The binder covers a patch on an archaeal flavodoxin domain-containing protein that takes in a loop and the helix after it, an exposed strand, and the C-terminal helix. It is a nanobody, numbered here sequentially along its chain, as is the target. Every structure and every verdict on binding comes from computation, and none has been measured.

Target sequence: MKTLIVYDSKHGSTEKICNWIKEGIGDADICNVNNVSSLNYDLILVGSPIYFGKPLKSVISFLDDKRDELKNKRIIPFVVCIRNGKKYLSKLKKFIPNAEDGKIFRGRFLFHKLNKEECINFGRMMK

Starting binder: QVQLVESGGGPVEAGGSLRLSCAASGRTDDILAMAWFRQAPGKEREFLSVLDWITGSTSIADSVKGRFTMSRDPAKITVYLQMNGLKPEDTAVYYCAASDAFFRRGGGTERMYGDWGQGTQVTVSS

Predicted complex (target, then binder):
Amino acid sequence: MKTLIVYDSKHGSTEKICNWIKEGIGDADICNVNNVSSLNYDLILVGSPIYFGKPLKSVISFLDDKRDELKNKRIIPFVVCIRNGKKYLSKLKKFIPNAEDGKIFRGRFLFHKLNKEECINFGRMMK
Amino acid sequence: QVQLVESGGGPVEAGGSLRLSCAASGRTDDILAMAWFRQAPGKEREFLSVLDWITGSTSIADSVKGRFTMSRDPAKITVYLQMNGLKPEDTAVYYCAASDAFFRRGGGTERMYGDWGQGTQVTVSS
């Protein structure tokens, strides 16, 4: 299975999460939304942090711009947020009409750390 | 953290019915999936059913299809497992599980679920 992880990040947490997901998958490409050259993959993970109650505009624009190329692909959206993950994942899914799958990762807040093992385990489930 | 409490288990005669409940509390805003598993004595834990919490849609394992049905009450953040036509081989501890992930094809994997209930015993007599 050929996997692409597409994301954008403001402060590095989503990027770390993507790298740990790749560690669990083993053989996946990671690409910032602004650097995607090919969508010829069996599985595409699309990730965004949440700022001001929204996924990043760059991720939304990528999904909207690539809508025709993505419509027959298996896409798993994920969000990185402190709370209300179900709500924000639903917002992201509106730009992926056939996306049935999803994942919520808890972002960093106060003394709460990113969960590396959770990310690796999620990647292992994608094999 | 999500806390899960199962109820509704007990003894039942073969051919009978039971409805199990699982109430979720805690960080329920991040629940994308809830599932039922069971474990019979001396066996590995077996997947039964999963519910997509955003849509309410469900999948059920082939082994119990037609006899078991999963449903929810979103106001109570509770899922149910309706079990009909019970057989002695359905005797097991039944577990509720929750996840902040949902995969239409991956719901049967124990590793998907980070939160588990204590289990409720179902005993089906001949």

At the start, CDR1 lies against the target's Ile82, Asn84 and Lys86, and CDR2 also meets Lys86. CDR3 follows the target from Glu100 to Ile104 and reaches the helix carrying Met125. Each design edits the baseline, meaning the best design so far, and is compared with it.

The first design combines I54L, A101E and F103N. Ile54 in CDR2 grazes the target's Lys86 helix. In CDR3, Ala101 rests on target Lys103, and Phe103 nestles among target Ile76, Asp101, Phe122, Met125 and Met126. The predicted takeaway is that binding deteriorates sharply. The binder docks differently: Leu54 moves to target Ile82, Arg83 and Arg106, Glu101 hydrogen-bonds to target Asn84 and Tyr88, and Asn103 finds no lasting partner. With the whole pose changed, no single edit can be blamed.

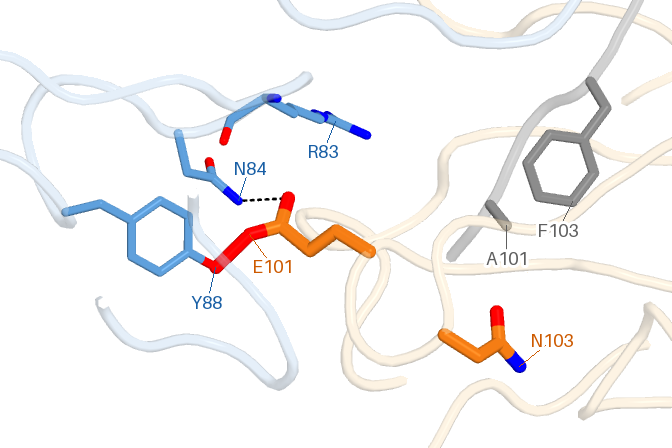
A101E and F103N by target Arg83, Asn84 and Tyr88, with the old binder overlaid on the new pose, old side chains gray, new ones orange and target residues blue. Only one of the repeated predictions is pictured each time, with dashes for its possible hydrogen bonds; the text goes by what most predictions agree on, which may be fewer bonds.

F102M replaces a CDR3 ring that leans on target Glu100 while its backbone hydrogen-bonds to target Gly102. According to the prediction, the binder is no better or worse at holding the target. Met102 loses the Glu100 contact but keeps the backbone bond, which is probably what matters here.

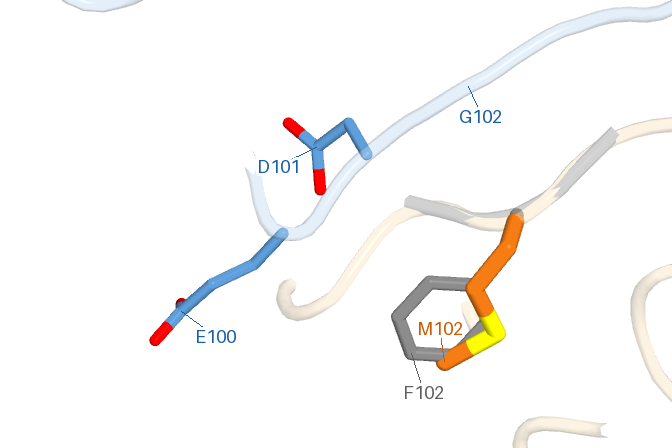
F102M with target Glu100, Asp101 and Gly102.

D52E and G106Y come next. Asp52 in CDR2 only brushes target Glu100, and Gly106 in CDR3 has no stable contact. After these edits, the binder is expected to gain affinity. Tyr106 lies against target Met125 and Met126 and hydrogen-bonds to the Met125 backbone, while binder Arg105 gains contact with target Arg74. Glu52 stays peripheral, so the new hold on the helix end is the likelier cause, though it is not isolated. Both edits enter the baseline.

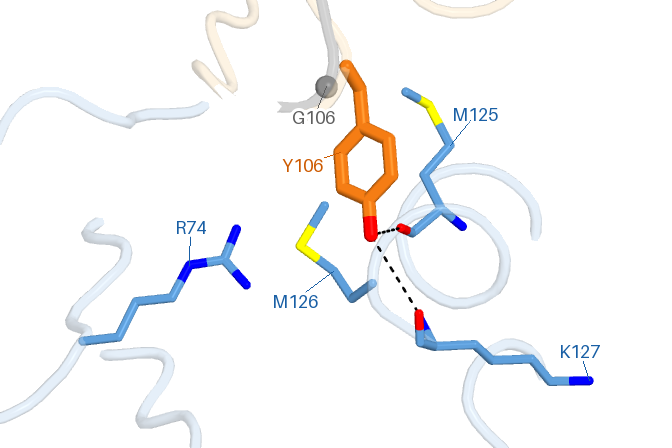
G106Y with target Arg74, Met125, Met126 and Lys127.

Another design makes D30G, L32N and R104K. In CDR1, Asp30 bonds to the target's Gly85 backbone and touches its Ile104, while Leu32 sits among target Lys86, Leu89 and Gly102 through Ile104. Arg104 in CDR3 forms a salt bridge with target Glu100. In the model, these edits make it bind much worse. Lys104 keeps the bridge, but Gly30 makes little contact and Asn32 has just a hydrogen bond to the Gly102 backbone. Lost nonpolar packing in CDR1 is the likely cost.

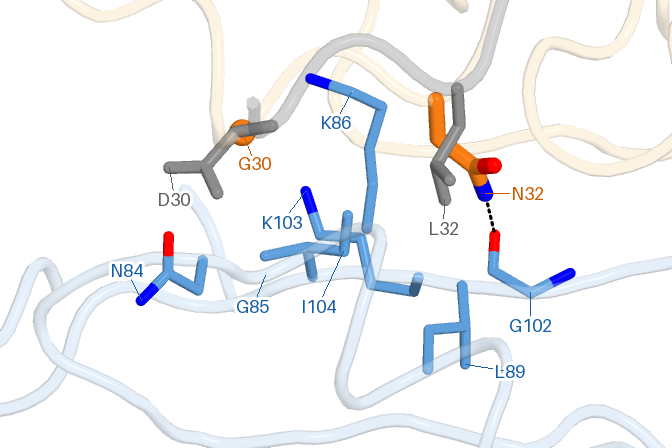
L32N and D30G with target Gly85, Lys86, Leu89 and Ile104.

F103D and G107F remove the binder's ring from the pocket by target Phe122 and enlarge a CDR3 glycine that touches nothing. This variant keeps its predicted affinity. Asp103 merely sits near the like-charged target Asp101, and Phe107 stays clear of the target. Phe103 may contribute less than its contacts suggest, unless Phe107 compensates indirectly.

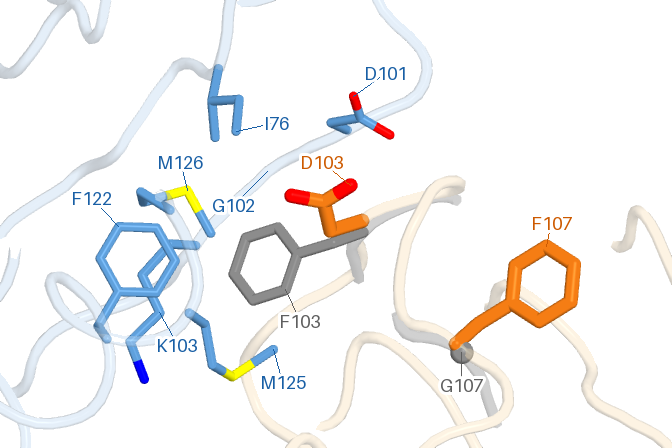
F103D and G107F with target Ile76, Asp101, Phe122 and Met126.

F103Y, R111G and M112Y alter the same pocket residue and two later CDR3 positions: Arg111 skims target Met125, and Met112 rests on it. The computed result is that binding deteriorates. Tyr103 keeps most of the pocket, Tyr112 still meets Met125, and Gly111 has no contact. Binder Tyr106, however, loses its hold on both target methionines, which may explain the decline.

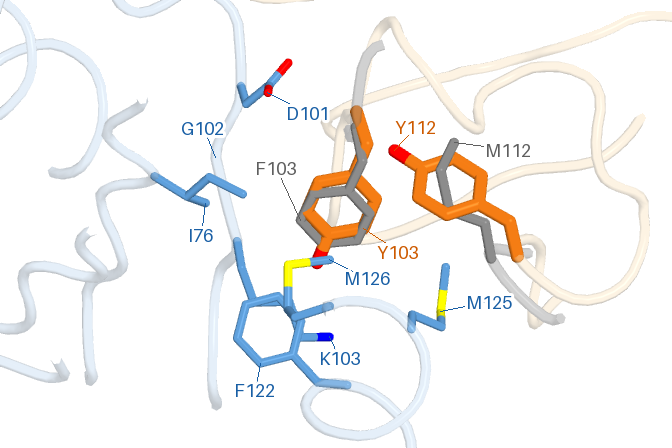
F103Y and M112Y with target Ile76, Phe122, Met125 and Met126.

The next edits are G56D, A101W and F103N. Gly56 in CDR2 is off the interface, Ala101 touches target Lys103, and Phe103 fills its pocket. The prediction has the binder worse at holding the target. Trp101 spreads onto target Phe122, Met125 and Met126, Asn103 hydrogen-bonds to target Arg74, and Asp56 stays unengaged. Binder Arg27 loses its bond to target Ile82 and binder Met112 leaves Met125, so the gains may not cover the losses.

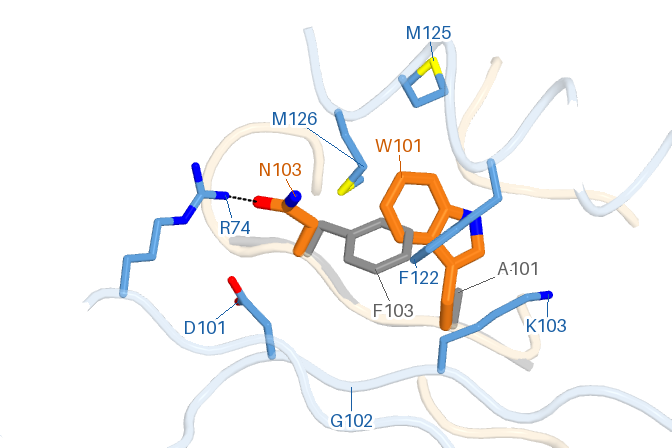
F103N and A101W with target Arg74, Asp101, Lys103 and Phe122.

I31R and I54F change two residues on the fringe, Ile31 of CDR1 near target Lys86 and Ile54 along the same helix. A large loss in affinity is predicted. Phe54 settles on target Lys86, Leu89 and Ser90, Arg31 remains marginal, and binder Asp30 loses its bond to target Gly85. A positive charge near Lys86 could be unfavorable, but the contacts do not explain so large a drop.

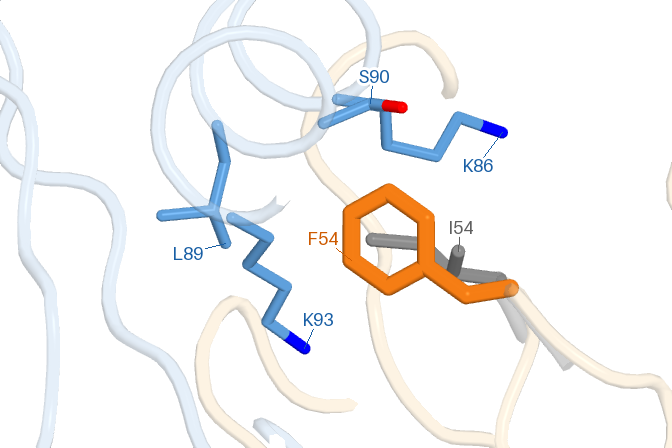
I54F with target Lys86, Leu89, Ser90 and Lys93.

R27Y and Y106Q act at opposite ends of the interface. Arg27 in CDR1 bonds to the target's Ile82 backbone and lies against its Arg106, while binder Tyr106 covers the two methionines. The modelled binder binds the target no differently. Tyr27 keeps both contacts without the charge repulsion, and Gln106 keeps the hydrogen bond and packing at Met125. Both positions seem to accept another long side chain that can hydrogen-bond.

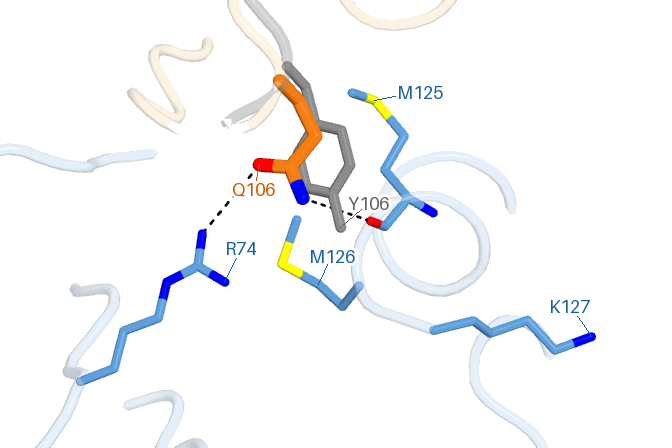
Y106Q with target Arg74, Met125, Met126 and Lys127.

D29T, L32Y and R111L follow. Asp29 in CDR1 hydrogen-bonds to the backbone of target Asn84 and Lys86, Leu32 sits between the target's helix and strand, and Arg111 skims target Met125. This variant loses much of its predicted affinity. No reliable docking emerges, so there are no new contacts to read. Tyrosine may be too large for the Leu32 site, but that is conjecture.

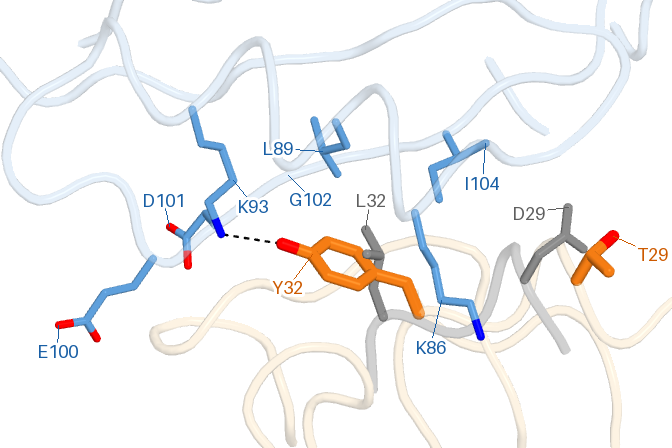
L32Y and D29T with target Lys86, Leu89, Gly102 and Ile104.

A101W alone enlarges the alanine against target Lys103. The takeaway from the model is that binding deteriorates sharply. Trp101 reaches target Phe122 and Met125, while binder Leu32, Arg105 and Tyr106 each lose some contact. It probably competes for room with binder Phe103, which would fit the milder loss when that position was asparagine.

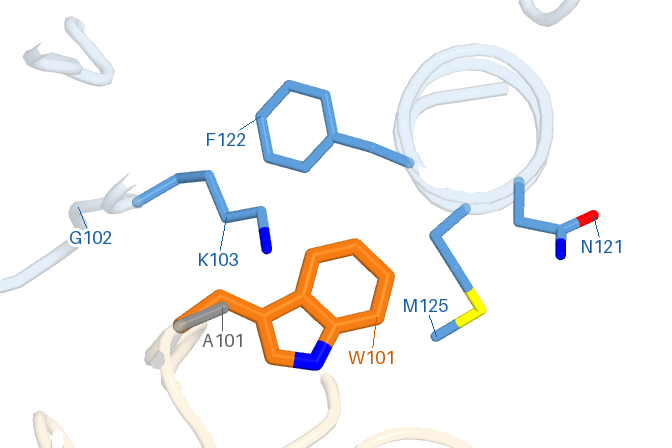
A101W with target Lys103, Phe122 and Met125.

D30F, also alone, replaces the aspartate that touches target Gly85 and Ile104. According to the prediction, the binder is better at holding the target. Phe30 fits among target Cys81, Ile82, Arg83, Gly85, Ile104 and Arg106, and binder Asp29 adds a backbone bond to Gly85. The ring apparently fills a hollow that a short, charged side chain left open. D30F joins the baseline.

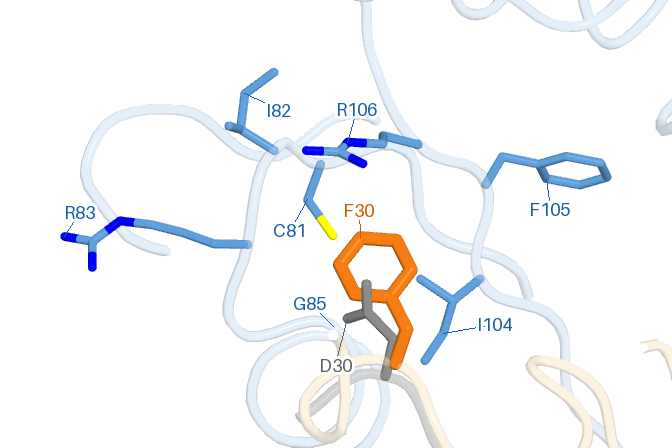
D30F with target Cys81, Ile82, Arg83, Ile104 and Arg106.

A101W and F103S together change the alanine on target Lys103 and the ring beside target Phe122. Affinity is expected to stay level with the baseline. Trp101 takes over target Phe122, Met125 and Met126, and Ser103 hydrogen-bonds to target Asp101. This suggests there is room for one large ring here, supplied from either position.

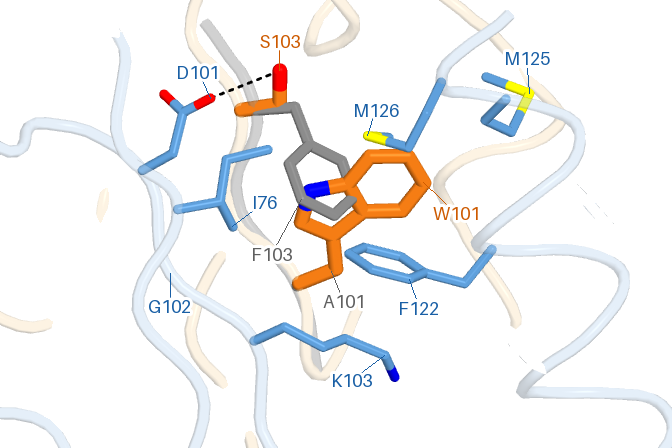
F103S and A101W with target Asp101, Lys103, Phe122 and Met126.

Another design joins I54L, F103S and G107F. Ile54 now rests on target Leu89 and Ser90, Phe103 occupies its pocket, and Gly107 has no partner. In the model, the edits make it bind the target better. Leu54 shifts to target Lys86, Ser103 makes only faint contact, and Phe107 makes none. Binder Tyr106 moves its hydrogen bond from the backbone of target Met125 to that of Lys127. CDR3 may be settling more comfortably, but the contacts give no clear cause. All three edits are carried forward.

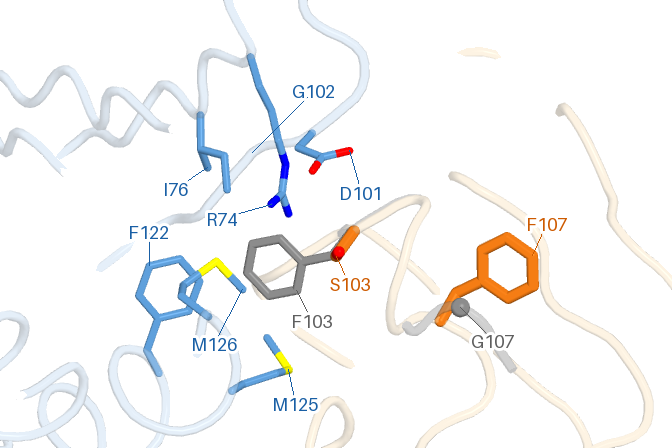
F103S and G107F with target Arg74, Asp101, Phe122 and Met126.

D29E and L54E lengthen the aspartate bonded to the backbone of target Asn84, Gly85 and Lys86, and put a charge in place of the leucine on Lys86. The variant loses predicted affinity by a wide margin. Glu54 gains a salt bridge to target Lys93 and a hydrogen bond to Ser90, but Glu29 loses the Asn84 and Gly85 bonds, and binder Phe30 slips off Gly85. An exposed salt bridge probably cannot repay a loosened CDR1.

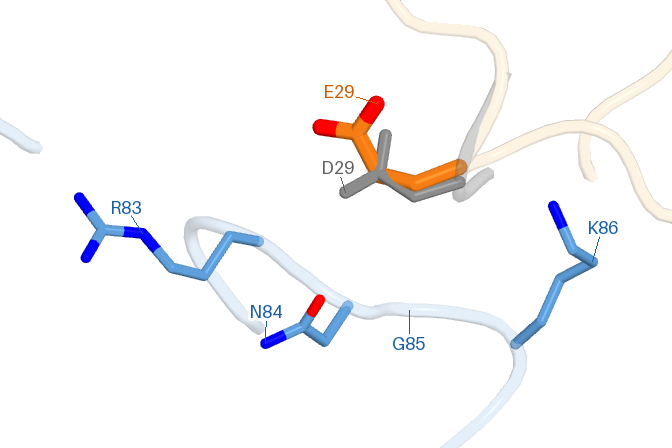
D29E with target Arg83, Asn84, Gly85 and Lys86.

F30L, F102N and S103Y change the ring in the hollow by target Ile82, the residue paired with target Gly102, and the serine near target Asp101. The computed outcome is a steep decline in binding. Asn102 keeps the backbone pairing and Tyr103 re-enters the pocket, but Leu30 touches only target Arg106. The emptied hollow is the likeliest cause, consistent with the gain from D30F alone.

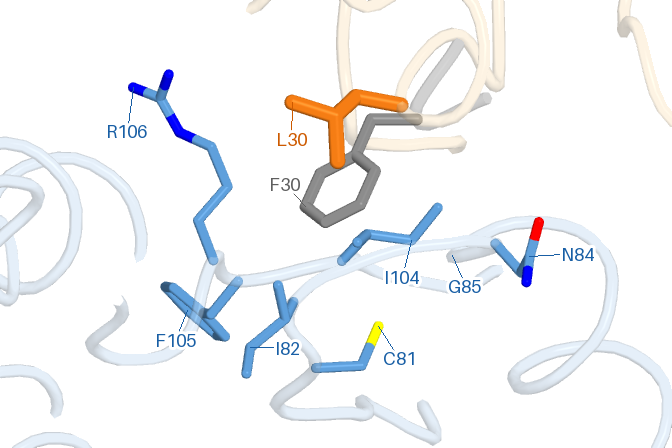
F30L with target Cys81, Ile82, Gly85, Ile104 and Arg106.

The best design overall carries D30F, D52E, I54L, F103S, G106Y and G107F. It is predicted to bind far better than the starting nanobody, with a confidently modelled interface.

Final binder: QVQLVESGGGPVEAGGSLRLSCAASGRTDFILAMAWFRQAPGKEREFLSVLEWLTGSTSIADSVKGRFTMSRDPAKITVYLQMNGLKPEDTAVYYCAASDAFSRRYFGTERMYGDWGQGTQVTVSS

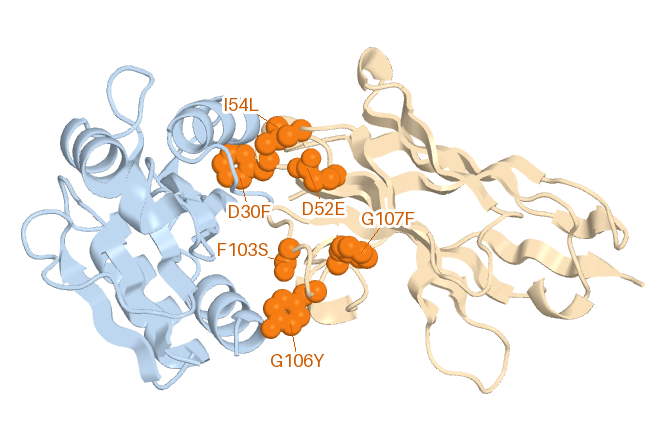
The final complex, with the target pale blue, the binder pale orange and the side chains that differ from the start as orange spheres.

Against this target, the predictions favor a closely fitted CDR1. The best-supported feature is an aromatic ring at binder position 30, between target Ile82 and Ile104. Asp29 and Leu32 look worth keeping, since every design replacing either fares far worse, although always alongside other edits.

In CDR3, the favored designs retain backbone bonds from binder positions 100 and 102 to the target strand, and salt bridges from binder Asp100 to target Lys103 and binder Arg104 to target Glu100. Position 106 suits a side chain that both packs and hydrogen-bonds at the end of the Met125 helix, such as tyrosine or glutamine. Position 103 can be small and polar. The predictions argue against large rings at both 101 and 103, and against trading CDR1's fit for new contacts at the rim.